# Changes to a minibinder against endoribonuclease YbeY

The target was YbeY from Eubacteriales, an endoribonuclease of a family involved in ribosomal RNA maturation.

Target sequence: MKLVKRKLVQIEEGLRLRKKEFTCYCRPMERIARRAAELEGLQNFEVQIILADNDFIHQLNRDYRQVDAPTDVISFPANDLEKPLAEALQEGLQPEMSEYGDAIFLGEIYISVDRAQEQAEEYGNTLEEELCFLTVHGMLHLMGYDHIEAADEQIMRAKQREILGRVQQKTVKN

Its site combined strands, helices and loops, with aromatic residues (F56, Y64, F76), acidic residues (E12, D53, E96, E108) and a histidine cluster (H137, H141, H147). The starting binder, 69 residues long, met it with its first helix and its C-terminal tail.

Starting binder: SEAAKRAQRLHRGYFLTSFRYTTLRKEVAMKGVENMTDAERKQIEAYEAKLAELARLIPENPTEIKAYA

Predicted starting complex, target first:
């Protein structure tokens, strides 16, 4: 095998002139993505996280969500879920598998580092904190959570707080 | 449905390939097109071929794609 250790949380950077700037965030993002999956009962999963700029994510948002504006994160699930992934698996879902068939493939998370930097400044968070928040948010979407209805939003927010290990009010100075 | 799953897979492949293609084109532009290596040229051609293939396979009236912000 060409790779002795295959990364199941693959972070791809399209910011080559700024690559050194974002290298230090890859390990925290991988760790929190693993924590999100583990708390949902997944030990063996694969996810692709893409660090992009506002221009690319704006195009995705316009083309696939019909919102003509940049956003901070867009997730594209590999699994067609009407409920959390753990429940769907218990009901017999045949999940998408990684290339080698050894892990459940969750899909892709695109994060705008431009938007993340703006939001970190606005909220008074470090960029690391913001990128980890967006990573968890994307992971929960890939695992079947949403926030369209108020009750679903409360569940998703509670999950986010558990994974991140922080009080939401501290982030917004409440 | 199987058709919706296939459409989702094709579109996801298209965005990721488009991202990689755009990134490589920016890298080449920044260093100067005259400094493009043969490996870079071949990779650009491969991405262009892959994008064309995916575009052909994606239905004209695309099924709604699941995307969450």

All structures and binding outcomes here were in silico predictions, not measurements. Each trial made one change to the current lead, initially the starting binder.

## Trial 1: R12→N

Incorporating R12→N was predicted to reduce affinity sharply. The binder's R12, in the first helix, had lain against target F76, A78 and E108, forming a salt bridge with E108. Asparagine hydrogen-bonded to E108 and the target's P77 backbone, but neutral, shorter-range contacts apparently could not replace the charge pair. The change was dropped.

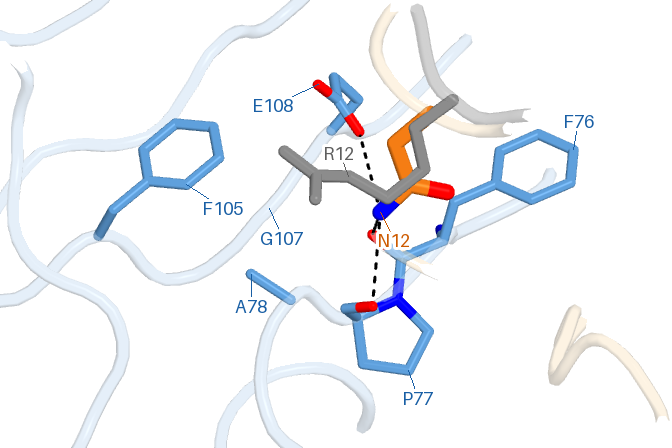
R12→N beside target F76, P77 and E108, with the old side chain gray, the new one orange and target residues blue. The close-ups each come from a single predicted structure, whose polar contacts are dashed; a bond that most other predictions lack is treated as absent in the text.

## Trial 2: R12→Y

Computed against the current lead, R12→Y was strongly negative for binding. Tyrosine touched target F76, F105 and E108 and hydrogen-bonded to the F76 and P77 backbone. The salt bridge was again absent, and binder L16 and R20 lost packing contacts, suggesting that a ring suited this spot poorly. Arginine stayed.

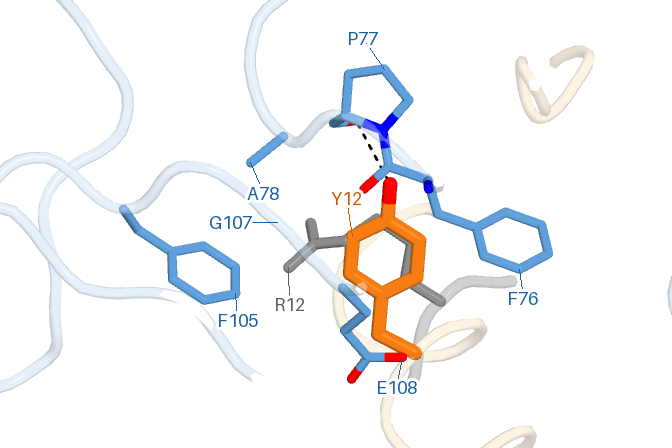
R12→Y among target F76, P77, F105 and E108.

## Trial 3: M30→W

M30→W was a probable wash. Binder M30, far along the first helix, had rested against target R16, and tryptophan reached target L17 as well. Extra surface at this edge of the site seemed to add little, so methionine was kept.

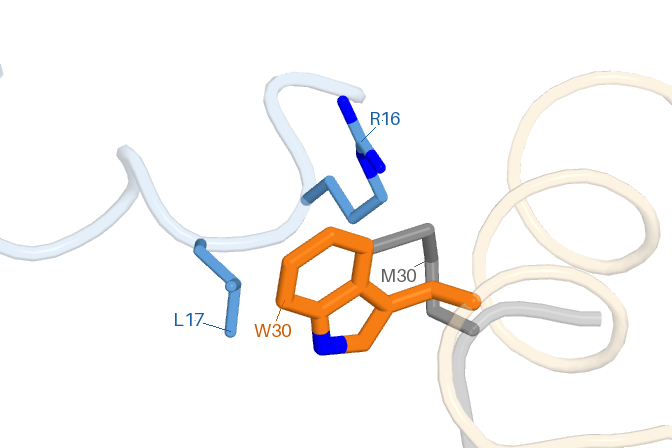
M30→W next to target R16 and L17.

## Trial 4: R12→H

With R12→H, predicted affinity decreased steeply. The variant could not be placed reliably on the target, so its contacts were unknown. Histidine, being short and mostly neutral, was plausibly unable to reproduce arginine's pairing with target E108. It was not retained.

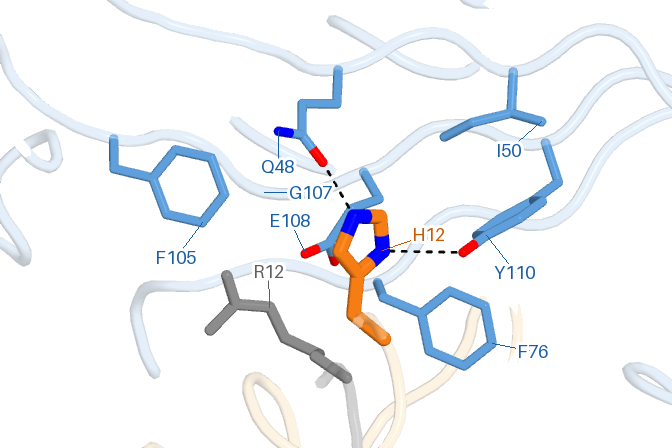
R12→H with target F76, F105, E108 and Y110.

## Trial 5: L16→R

The L16→R variant's predicted binding was judged equivalent to the current lead's. Binder L16 had lain against target I50. Arginine kept that contact, hydrogen-bonded to target Q48 and formed a salt bridge with E108, while binder R12 lost its own bridge to that residue. One charge pair seemed simply to replace another, and leucine remained.

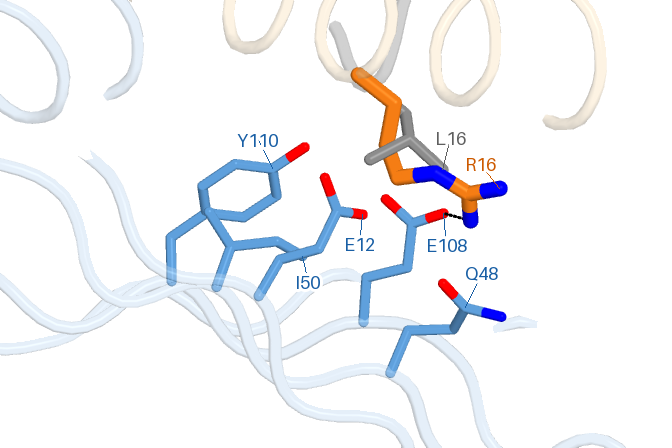
L16→R near target Q48, I50 and E108.

## Trial 6: R12→F

In the R12→F variant, modelled recognition of the target was much poorer than in the current lead. Phenylalanine lay against target F76, A78, F105 and E108, but offered no charge, and binder L16 lost its contacts with target I50 and Y110. The change was discarded. Every replacement at position 12 had removed the positive charge, the likeliest shared cause of the losses.

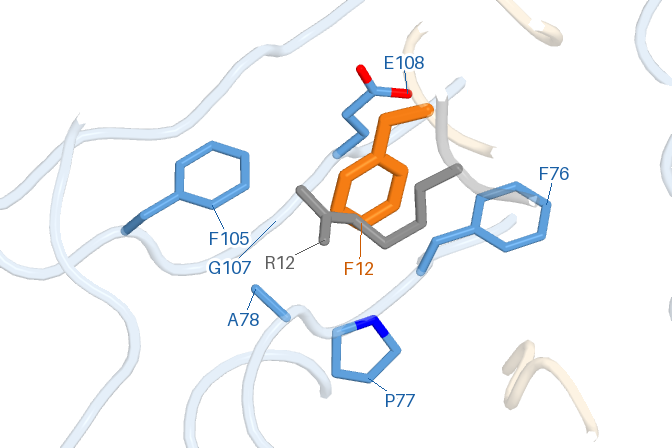
R12→F among target F76, A78, F105 and E108.

## Trial 7: K26→E

Incorporating K26→E was not expected to alter affinity. Binder K26 had formed a salt bridge with target D53, and glutamate paired with target R16 instead. Having partners of both signs nearby probably let this helix position accept either charge. Lysine was kept.

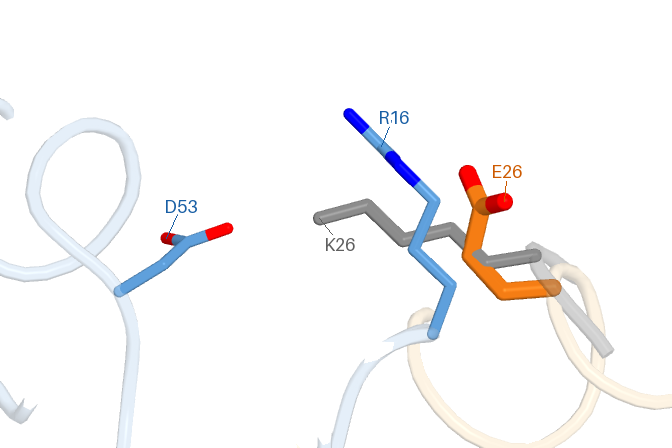
K26→E with target D53 and R16.

## Trial 8: F19→A

Computed against the current lead, F19→A was heavily negative for binding. The binder's F19 ring, midway along the helix, had nestled among target E12, G14, I50, A52 and F56. With alanine, no dependable bound arrangement emerged. A methyl group presumably left this largely nonpolar patch unfilled, and phenylalanine stayed.

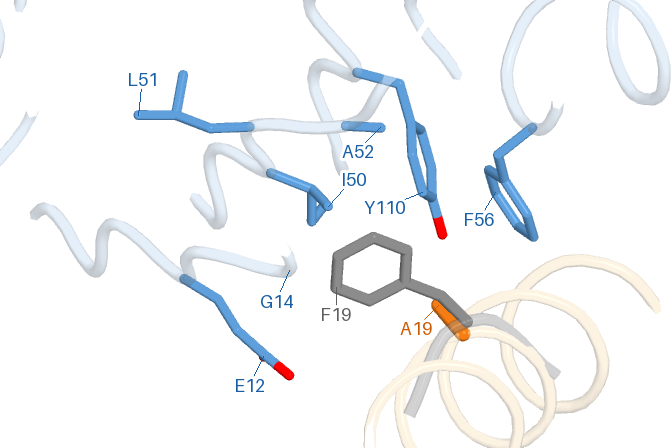
F19→A, laid onto the earlier design's pose, with target G14, I50, A52 and F56.

## Trial 9: K5→Y

K5→Y was a probable impairment to binding. Binder K5, near the start of the helix, had made no lasting target contact. Tyrosine hydrogen-bonded to target E96, while binder K66 lost contact with target P77. Removing a positive charge near E96 may have mattered, though the contacts gave no clear explanation. The change was dropped.

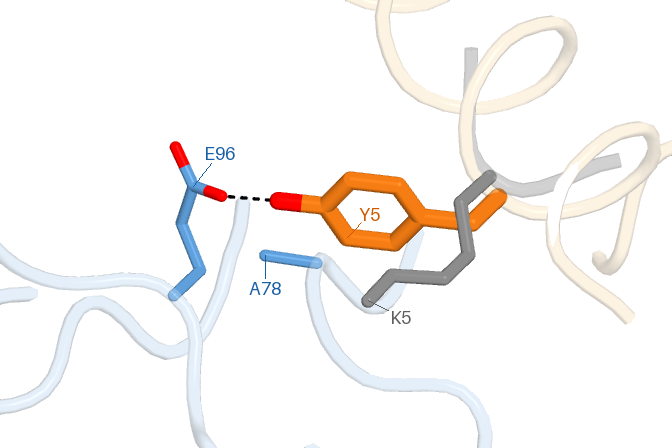
K5→Y near target A78 and E96.

## Trial 10: Q8→L

With Q8→L, predicted affinity fell greatly. Binder Q8 had hydrogen-bonded to the target's P77 backbone, which leucine's side chain cannot do, and the variant's placement was too uncertain to read. That bond had also vanished with L16→R at no net predicted cost, so a nonpolar group beside polar backbone may have been the larger problem. Glutamine remained.

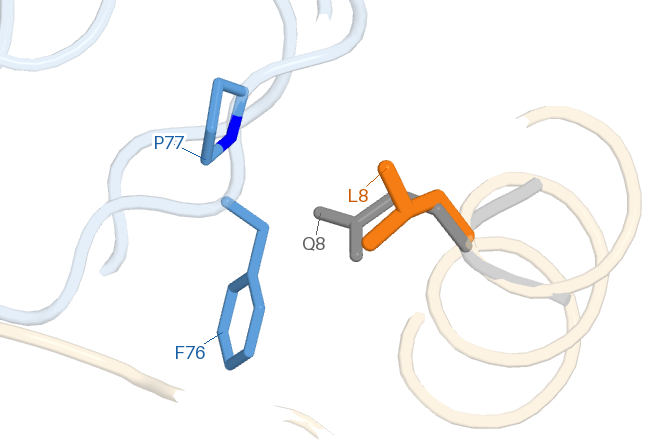
Q8→L, laid onto the earlier design's pose, beside target F76 and P77.

## Trial 11: H11→R

The H11→R variant's predicted binding was judged worse than the current lead's. Binder H11 had both leaned against target Y64 and hydrogen-bonded to it. Arginine held no consistent contact, and binder F19 lost touch with target E12. The compact polar ring appeared to fit Y64 better than a long flexible chain, so it was retained.

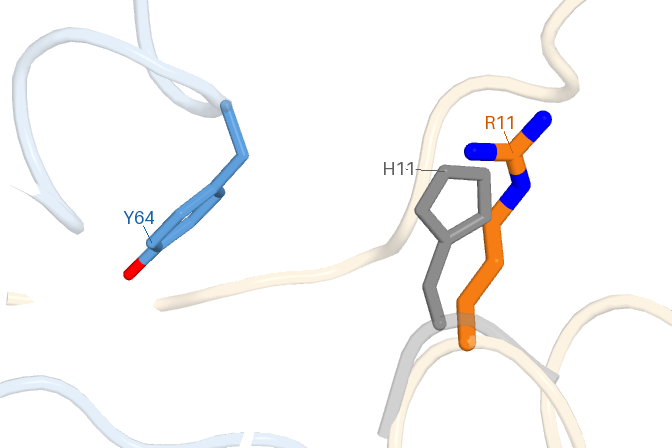
H11→R beside target Y64.

## Trial 12: E27→K

In the E27→K variant, modelled recognition of the target improved over the current lead. Binder E27 had no persistent target contact, and lysine only grazed target L15, while binder F19 and R20 lost packing against target E12. These contacts did not explain the gain, although reversing the charge may have suited the site's many acidic residues. This variant became the current lead.

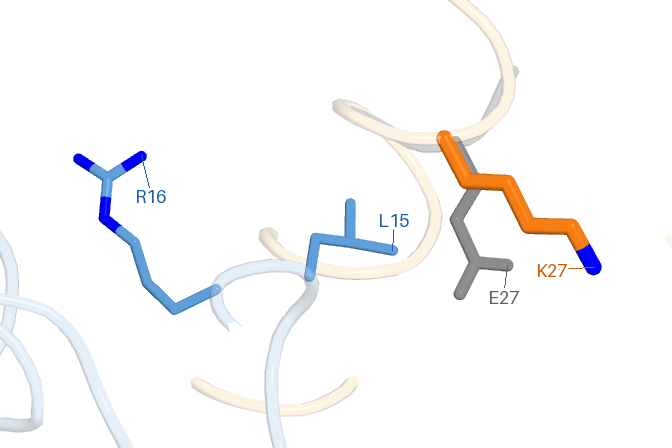
E27→K near target L15 and R16.

## Trial 13: F15→R

Incorporating F15→R was predicted to boost affinity over the lead carrying K27. Binder F15 had sat against target L60, Y64 and F76. Arginine preserved those contacts, reached Y110 and formed a salt bridge with E108. Binder R12 meanwhile gave up target F76 and A78 and paired with E96. Arginine probably served both sides of this pocket, its chain covering the nonpolar residues and its charged tip meeting the acid. The change was carried forward with K27.

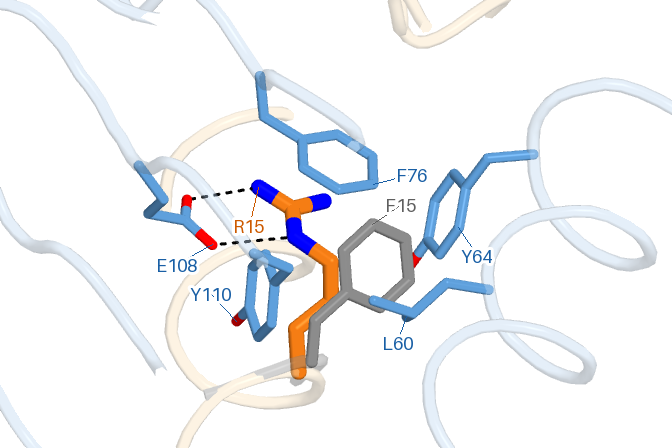
F15→R among target L60, Y64, F76, E108 and Y110.

## Trial 14: A4→K

Computed against the current lead, now carrying R15 and K27, A4→K was flat for binding. Binder A4 had made no regular target contact, whereas lysine formed a salt bridge with target D80. A charge pair at the helix's end, probably exposed to water, seemed worth little. Alanine stayed.

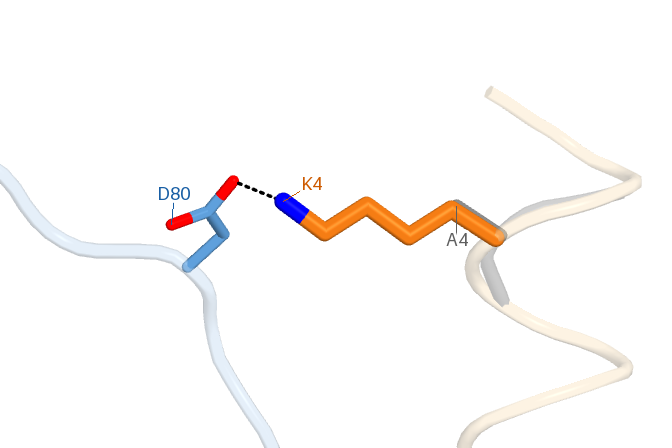
A4→K beside target D80.

## Trial 15: K5→R

K5→R made no probable difference to binding. In the current lead, binder K5 just brushed target Q94. Arginine hydrogen-bonded to that residue's backbone and formed a salt bridge with E96. Together with the tyrosine result, this suggested that keeping the charge mattered more than adding bonds. Lysine was kept.

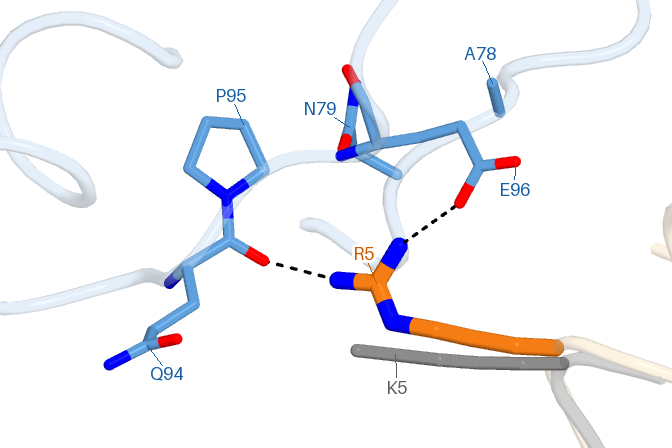
K5→R near target Q94 and E96.

## Trial 16: Q8→R

With Q8→R, predicted affinity stayed put. Binder Q8 now made only glancing contact with target A78, and arginine hydrogen-bonded to that residue's backbone. This fitted a preference for polar side chains, although leucine had been tried on an earlier lead. The change was not adopted.

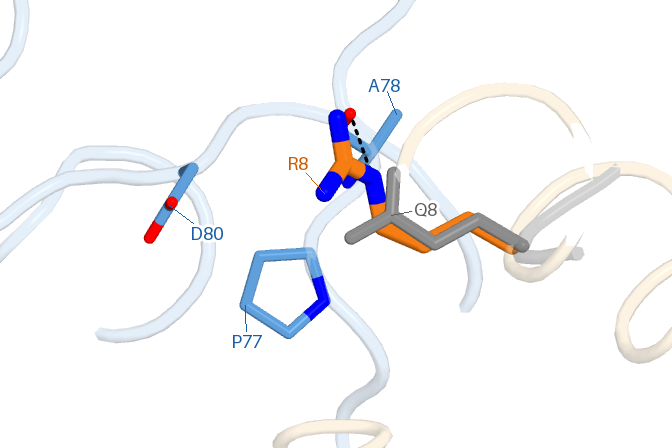
Q8→R near target P77, A78 and D80.

## Trial 17: A46→E

The A46→E variant's predicted binding was judged on a par with the current lead's. Position 46 lay in the binder's second helix, where neither alanine nor glutamate engaged the target, which likely explained the indifference. Alanine remained.

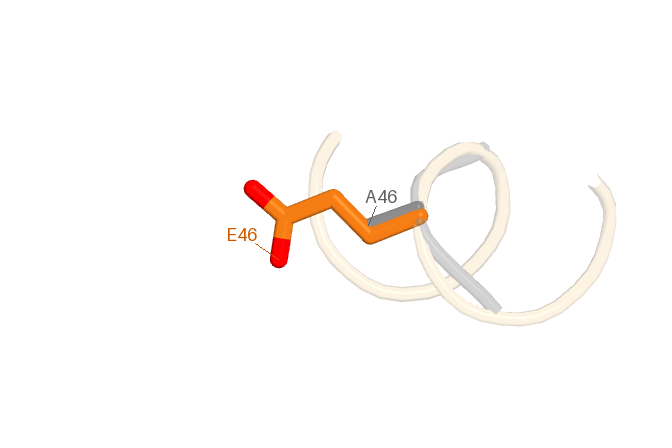
A46→E, with no target residue close enough to be drawn.

## The final design

The best design overall combined E27→K and F15→R. It was predicted to bind far better than the starting binder, with a confidently modelled interface.

Final binder: SEAAKRAQRLHRGYRLTSFRYTTLRKKVAMKGVENMTDAERKQIEAYEAKLAELARLIPENPTEIKAYA

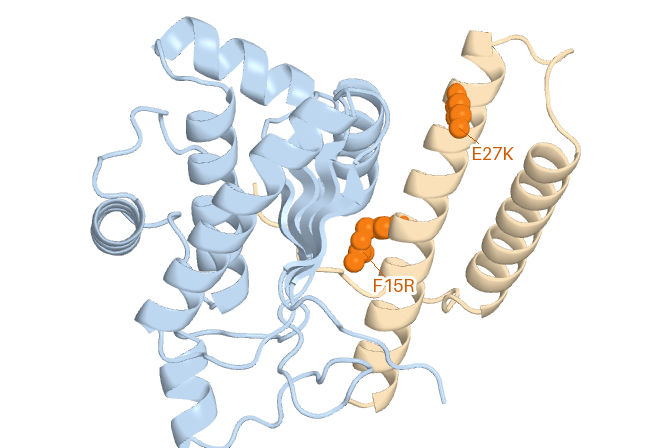
The whole final complex, with the target pale blue, the binder pale orange and the side chains that differ from the start as orange spheres.

## What the target wants from a binder

The predictions favored a helix presenting positive charge to target E96 and E108, alongside well-fitted rings. Binder position 12 needed arginine among the residues tried, and position 15 did better with arginine, which combined packing against target L60, Y64 and F76 with a bridge to E108. Binder F19 supplied a large nonpolar side chain for target I50, A52 and F56, and H11 a compact polar ring for Y64. Lysine was preferred to glutamate at position 27, for reasons that remained uncertain.

The binder's tail also carried part of the modelled interface: Y68 paired backbone to backbone with target S75, and the A69 backbone hydrogen-bonded to H137, H141 and H147. No trial tested those positions.

The predictions argued against neutral residues at binder position 12, alanine at 19, arginine at 11, leucine at 8 and tyrosine at 5. Positions 8 and 5 appeared to want polar and positive side chains, respectively. Extra contacts at the margins, through positions 4, 5, 8 or 30, brought no predicted gain.